# Reading an antibody interface on SCART1, one substitution at a time

The target is an SRCR domain from human SCART1, a scavenger receptor cysteine-rich protein. The site is a patch of loops and neighboring strand residues, mixing hydrophobic and polar side chains, and the binder is an antibody Fv.

Target sequence: LRLAYRHSTCDGVVLVRHHGAWGYVCNQEWTLAEASVVCRQLGCGPAVGAPKYVPLPGEMAQPWLHNVSCRGNESSLWECSLGSWCQSPCPHAWVVVALCS

Starting Fv: VH: QVQLPESGPRLVKPSETLSLTCSVSGESITSGGYLWTWIRQHPGKGLEWIGNIIYIGLPAYSPSLKTRLTISIDTSKNQFYLRLNSATAADTAVYYCARDNPYYYGYPNSQGGLDVWGQGTTVTVSS VL: DIVMTQSPLSLPVTPGEPASISCRSSQSLLNSKGINLLDWYLQKPGQSPQLLIYLASNRASGVPDRFSGSGSGTYFTLKISRVEAEDVGVYYCMQDYYFPPTFGQGTKVEIK

Folding the sequences together gives this model.
Amino acid sequence: LRLAYRHSTCDGVVLVRHHGAWGYVCNQEWTLAEASVVCRQLGCGPAVGAPKYVPLPGEMAQPWLHNVSCRGNESSLWECSLGSWCQSPCPHAWVVVALCS
Amino acid sequence: QVQLPESGPRLVKPSETLSLTCSVSGESITSGGYLWTWIRQHPGKGLEWIGNIIYIGLPAYSPSLKTRLTISIDTSKNQFYLRLNSATAADTAVYYCARDNPYYYGYPNSQGGLDVWGQGTTVTVSS
Amino acid sequence: DIVMTQSPLSLPVTPGEPASISCRSSQSLLNSKGINLLDWYLQKPGQSPQLLIYLASNRASGVPDRFSGSGSGTYFTLKISRVEAEDVGVYYCMQDYYFPPTFGQGTKVEIK
Repeated sequence: LRLAYRHSTCDGVVLVRHHGAWGYVCNQEWTLAEASVVCRQLGCGPAVGAPKYVPLPGEMAQPWLHNVSCRGNESSLWECSLGSWCQSPCPHAWVVVALCS
Repeated sequence: QVQLPESGPRLVKPSETLSLTCSVSGESITSGGYLWTWIRQHPGKGLEWIGNIIYIGLPAYSPSLKTRLTISIDTSKNQFYLRLNSATAADTAVYYCARDNPYYYGYPNSQGGLDVWGQGTTVTVSS
Repeated sequence: DIVMTQSPLSLPVTPGEPASISCRSSQSLLNSKGINLLDWYLQKPGQSPQLLIYLASNRASGVPDRFSGSGSGTYFTLKISRVEAEDVGVYYCMQDYYFPPTFGQGTKVEIK
């Protein structure tokens, strides 16, 4: 798990690694609960947002996770309900951006 | 007291680049997890979403404009920008900047909607 | 893109009487948490749009309580219980559940 953009470790596109490849997480109704778990796992401050993002043309990563659901008290994203790992397109084309303080 | 004045040339020649600035006053452009948004309104017509940008520099673009459109941000100047290349008469419109306050379920300070708007600036594309 | 269809497109009103505007979306705007991602804006003559109603039914700060929003899923209504002269302008609904965000065509409210 990491946040990728401008070398920031606490703000950026949420990426997960599976079978040696980085991929997006679909932003299908993420709440502050999911964002908080990501920020906590990365050792960042509290979550301030998880805005929807549509990747620009030419970005190479594909989605890995589609239906992530967290309670909010988990210590890592891996303790949440993740669904199946597959590279189908995101519904609505949205991926997760996490903004941690 | 948040205000979003737009500025830039009122007249743009065809094939040139339309460039606008939105200056954010009354708060930091990096606060609150807002989406800093451009909207336009063609003469006698309704509103069209153009795109937005998050303070970290991540833009999103209307699919109909994305090949000509650049939205950027300068947090040290508290400003964000619109650049629309290869302007045509069809780009003649009033351009607004606006602050999008996205709703996050379970976050007590979130709301929804474009809650602050600039006054708008008219851009005419003609020879 | 999600099509937002407003009715009527023109609404002449008499001050003191009620008014109602509808907005239909081509797909449901109700998310899994029971929230409708639909907003209403008013653009008064010569002014910028202003947020009137957010999340289908919540009045924005400073909006009089004669304005109310209702509806769910694909059909939404904005009501003005007693129209005042200052309520003239163009009303827009907007969805921000599907990318890209889209507006309705607008409903022009004017004194007849």

All structures and outcomes here are computed predictions, not measurements, so real binding may differ.

Binder residues carry HC (heavy chain) or LC (light chain), and residues without a chain label belong to the target. Numbering runs sequentially along each chain, not by an antibody scheme.

At the start, CDR-H2 lies against target Y5, P51, Y53, V97 and L99, while CDR-H3 reaches T31, L32, G49 and A50. CDR-L1 meets E29, and CDR-L3 covers V54, H92 and W94. Each candidate is compared with the parent sequence, meaning the best design up to that point.

## 1. HC P102S

HC P102S is worth a look, because it is predicted to improve binding. The proline in CDR-H3 has no steady target contact, and the serine only grazes E29.

The larger changes are elsewhere. HC Y103 now packs against P51, LC L37 rests on E29, and LC K33 forms a salt bridge with E34. In exchange, HC Y104 leaves G49 and A50, and LC N31 stops packing on E29. Proline restricts the backbone, so removing it may let the loop and its neighbors settle differently. This candidate becomes the parent sequence.

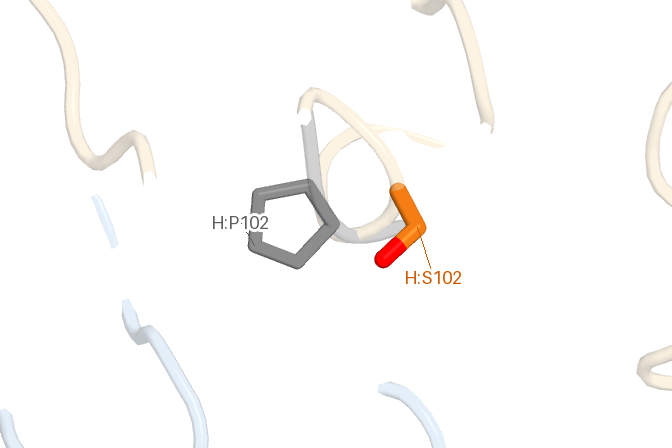
HC P102S with the old binder laid onto the new pose, old side chain gray and new one orange; target residues are blue in the close-ups, but none is near enough to draw here. Dashes in these pictures mark polar contacts in a single prediction; the text goes by what most predictions agree on, which may be fewer bonds.

## 2. LC P101T

In the model, LC P101T appears to compromise binding severely. The CDR-L3 proline packs against target W94, whereas the threonine variant has no reliable pose.

Proline rings stack well on aromatic side chains and also fix the shape of a loop. Threonine probably does neither job as well, though without a dependable structure the two effects can't be separated. The proline stays.

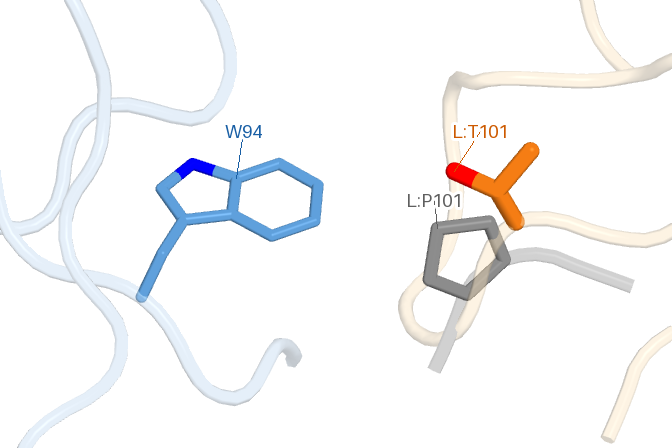
LC P101T, shown with target W94.

## 3. HC I54D

Engineered into the parent sequence, HC I54D greatly loosens predicted binding. This CDR-H2 isoleucine sits against target P51, V97 and L99, and with aspartate the model can't place the antibody with confidence.

Those target side chains are all nonpolar. A carboxylate among them would shed water without finding a compensating partner, which is a likely reason for the drop. The substitution is discarded.

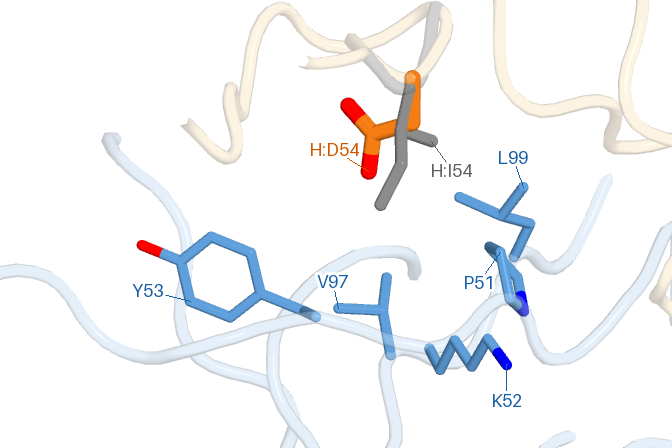
HC I54D laid onto the earlier design's pose, with target P51, K52, Y53, V97 and L99.

## 4. HC Y103N

Next is HC Y103N, and the predicted call is enhanced binding. The CDR-H3 tyrosine packs only on target P51. Asparagine keeps that contact, adds G49 and A50, and hydrogen bonds to the A50 backbone.

This stretch of the target has small side chains and accessible backbone, so a short amide plausibly fits closer than a bulky ring can. The candidate takes over as the parent sequence, now carrying HC P102S and HC Y103N.

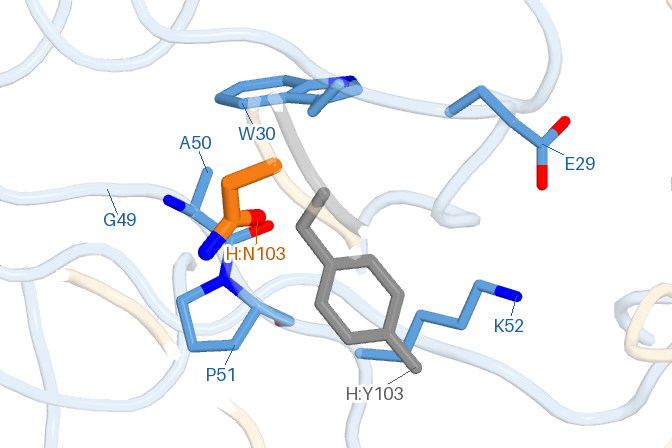
HC Y103N among target E29, W30, G49, A50, P51 and K52.

## 5. HC I54M

HC I54M versus the parent sequence: weaker predicted binding. Methionine holds on to target P51 and V97 but trades L99 for Y53. Elsewhere, LC N31 picks up a hydrogen bond to the Q28 backbone.

The penalty is milder than with aspartate, as you'd expect if the site prefers nonpolar groups. Shape seems to matter too, since compact, branched isoleucine reaches L99 and the more flexible methionine doesn't. Isoleucine is retained.

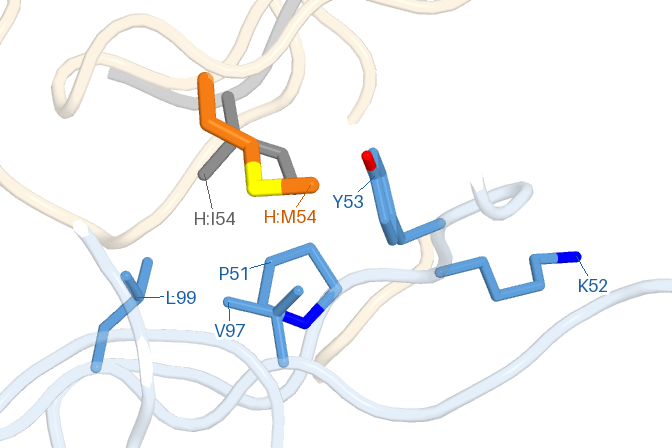
HC I54M beside target P51, K52, Y53, V97 and L99.

## 6. LC F99Y

LC F99Y is worth a look, because it leaves predicted binding essentially where it is. The CDR-L3 phenylalanine packs on target V54 and W94, and its backbone hydrogen bonds to the backbone of H92. Tyrosine preserves all of that and also touches A93.

The shared aromatic ring probably does the work, with the hydroxyl tolerated but finding no hydrogen bond to the target. The parent sequence keeps phenylalanine.

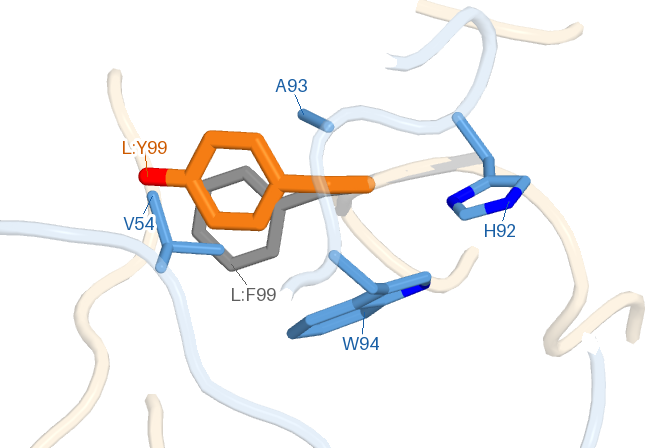
LC F99Y with target V54, H92, A93 and W94.

## 7. HC G32L

Going by the prediction, HC G32L appears to compromise binding. Both glycine and leucine at this CDR-H1 position merely brush target V48, so the contacts don't explain the loss.

Glycine allows backbone angles that leucine finds costly, and the loop may rely on that, but this is a guess. The substitution isn't kept.

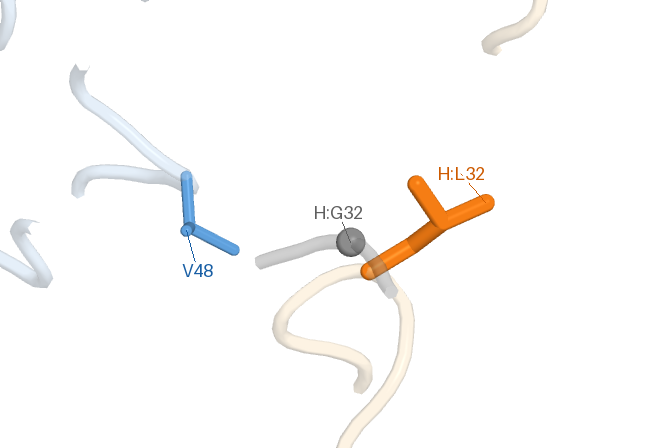
HC G32L near target V48.

## 8. LC K33Q

Introduced into the parent sequence, LC K33Q sharply loosens modelled binding. The CDR-L1 lysine forms a salt bridge with target E34 and hydrogen bonds to the backbones of Q28 and V68. The glutamine variant yields no trustworthy pose.

Glutamine can donate hydrogen bonds, but it is shorter and neutral. An acidic side chain with backbone carbonyls nearby suits an ammonium group, so charge and reach are the likely requirements. Lysine remains.

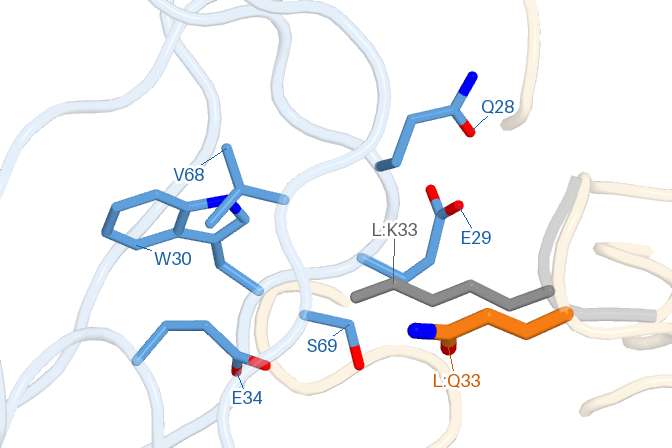
LC K33Q laid onto the earlier design's pose, with target Q28, E29, W30, E34, V68 and S69.

## 9. HC P59F

For HC P59F, the predicted call is enhanced binding. At this CDR-H2 position, proline and phenylalanine both make only glancing contact with target Y53 and L56.

The contacts therefore offer no clear reason for the gain. A freer backbone or more nonpolar surface at the rim could contribute, but neither is demonstrated. HC P59F joins HC P102S and HC Y103N in the new parent sequence.

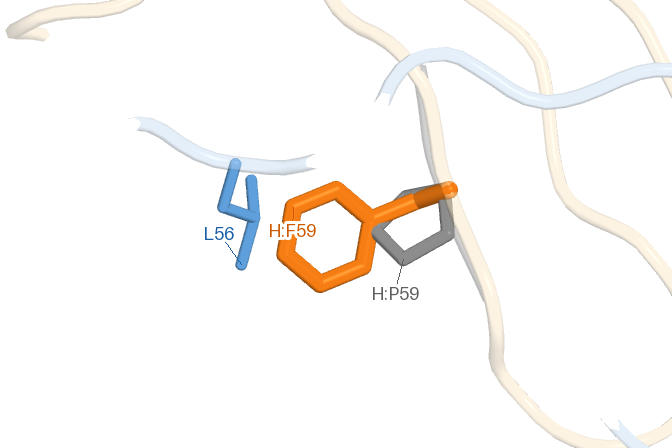
HC P59F next to target L56.

## 10. LC S32T

LC S32T versus the parent sequence: equivalent predicted binding. The CDR-L1 serine hydrogen bonds to target N67. Threonine keeps that bond, adds side-chain and backbone hydrogen bonds to Q28, and packs on both residues.

A richer set of contacts doesn't guarantee a better design. Either small hydroxyl residue seems to suit this polar spot, perhaps because the new bonds only replace bonds to water. Serine is carried forward.

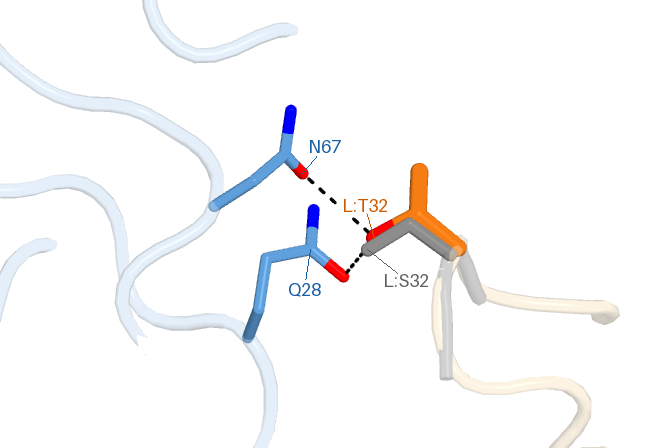
LC S32T with target Q28 and N67.

## 11. HC L58K

HC L58K is worth a look, because it is predicted to impair binding badly. The CDR-H2 leucine nestles against target Y5, Y53 and V97, while lysine leaves the model unsure how the complex fits together.

Lysine has a hydrocarbon stem, but its charged tip is probably expensive to bury in this aromatic and aliphatic patch. That echoes HC I54D with the opposite charge. Leucine stays.

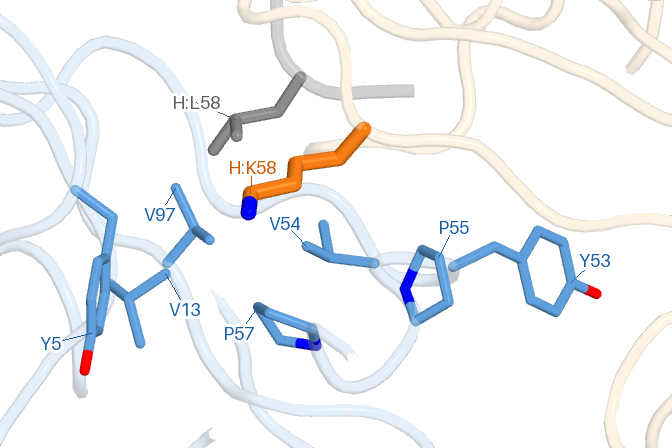
HC L58K among target Y5, V13, Y53, V54, P55, P57 and V97.

## 12. LC F99R

By the model's account, LC F99R appears to compromise binding heavily. Phenylalanine supplies the packing on target V54 and W94 and the backbone bond to H92. With arginine, no convincing pose emerges.

Since tyrosine is tolerated, a polar atom alone is unlikely to be the problem. More likely, a long, charged side chain is a poor replacement for a ring on this hydrophobic surface. The parent sequence is unchanged.

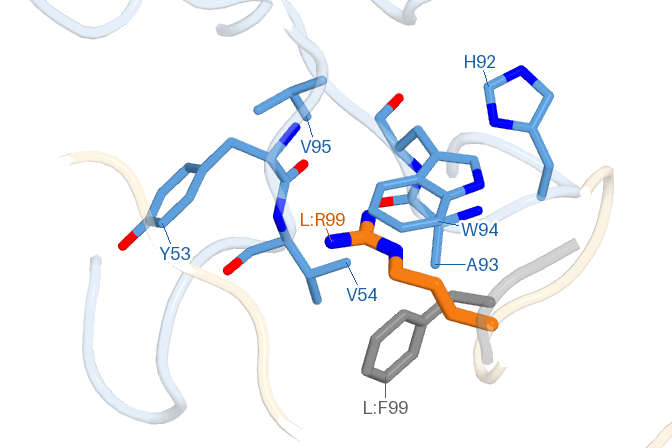
LC F99R laid onto the earlier design's pose, with target Y53, V54, H92, A93, W94 and V95.

## 13. LC F99V

Built into the parent sequence, LC F99V loosens predicted binding. Valine still packs on target V54 and W94 and adds A93, but the backbone hydrogen bond to H92 disappears. New packing of HC F59 on L56 and HC A60 on V54 doesn't make up the difference.

Taken with tyrosine and arginine, this suggests that nonpolar character preserves the pose, while an aromatic ring also positions the backbone for the H92 bond. Phenylalanine is kept.

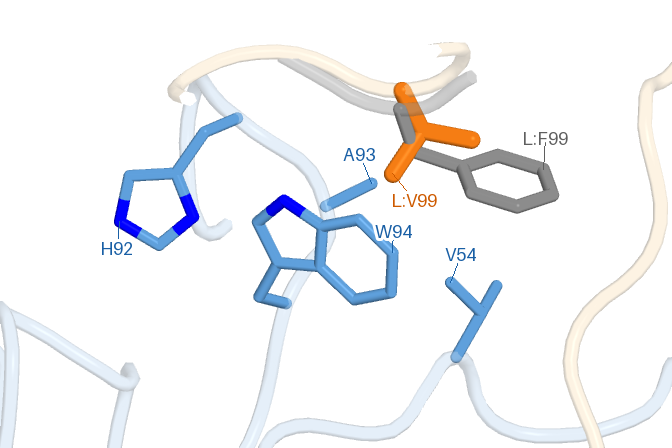
LC F99V with target V54, H92, A93 and W94.

## 14. HC L35Y

With HC L35Y, the predicted call is greatly reduced binding. The CDR-H1 leucine packs against target P51 and K52, and the tyrosine variant has no dependable placement.

Tyrosine is larger and more rigid, so crowding against this target loop is a reasonable suspicion, although its hydroxyl could also be unwelcome. The substitution is dropped.

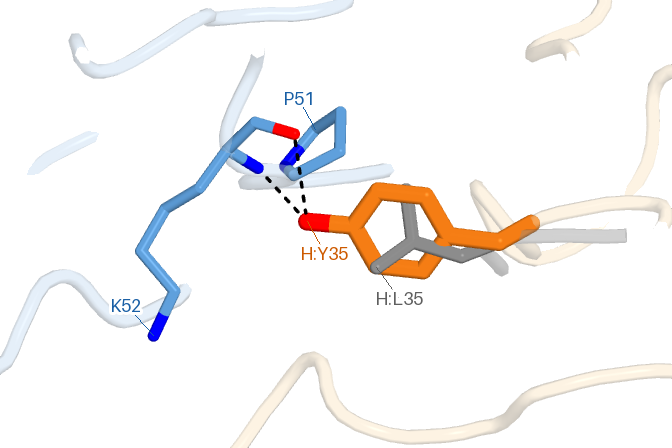
HC L35Y beside target P51 and K52.

## 15. HC Y104S

HC Y104S versus the parent sequence: about the same predicted binding. The CDR-H3 tyrosine packs on target L32 and hydrogen bonds to the V48 backbone, whereas serine makes no lasting target contact.

Those interactions apparently add little on balance, a reminder that a visible contact can be dispensable. With no gain from the swap, tyrosine stays.

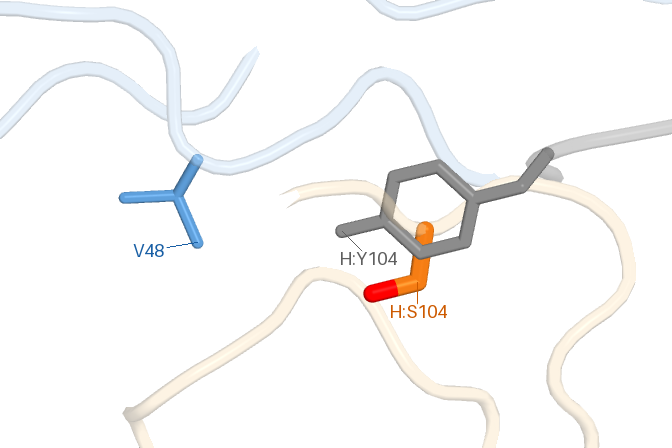
HC Y104S with the old binder laid onto the new pose, near target V48.

## What this target wants from a binder

The best design overall is candidate 9, which combines HC P59F, HC P102S and HC Y103N. Its predicted binding is far better than that of the starting Fv, and its interface is modelled with confidence.

Final Fv: VH: QVQLPESGPRLVKPSETLSLTCSVSGESITSGGYLWTWIRQHPGKGLEWIGNIIYIGLFAYSPSLKTRLTISIDTSKNQFYLRLNSATAADTAVYYCARDNSNYYGYPNSQGGLDVWGQGTTVTVSS VL: DIVMTQSPLSLPVTPGEPASISCRSSQSLLNSKGINLLDWYLQKPGQSPQLLIYLASNRASGVPDRFSGSGSGTYFTLKISRVEAEDVGVYYCMQDYYFPPTFGQGTKVEIK

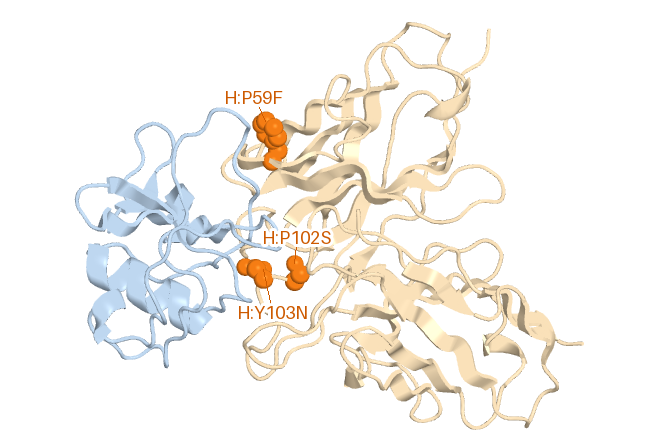
The whole final complex, with the target pale blue, the binder pale orange and side chains that differ from the start as orange spheres.

On the heavy chain, the predictions favor branched hydrophobic side chains: HC I54 against P51, V97 and L99, HC L58 against Y5, Y53 and V97, and HC L35 against P51 and K52. They also favor a small amide at HC 103 beside A50 and P51. Serine at HC 102 and phenylalanine at HC 59 each beat proline, for less certain reasons.

On the light chain, they favor an aromatic ring at LC 99 over V54 and W94, proline at LC 101 against W94, and lysine at LC 33 facing E34. The final model also shows a salt bridge from LC D96 to K52, which no candidate tests. There is latitude at LC 32 (serine or threonine) and HC 104 (tyrosine or serine).

The predictions argue most strongly against charge at HC 54, HC 58 or LC 99, tyrosine at HC 35, and giving up LC K33 or LC P101. Methionine at HC 54, valine at LC 99 and leucine at HC 32 cost less but are also best avoided.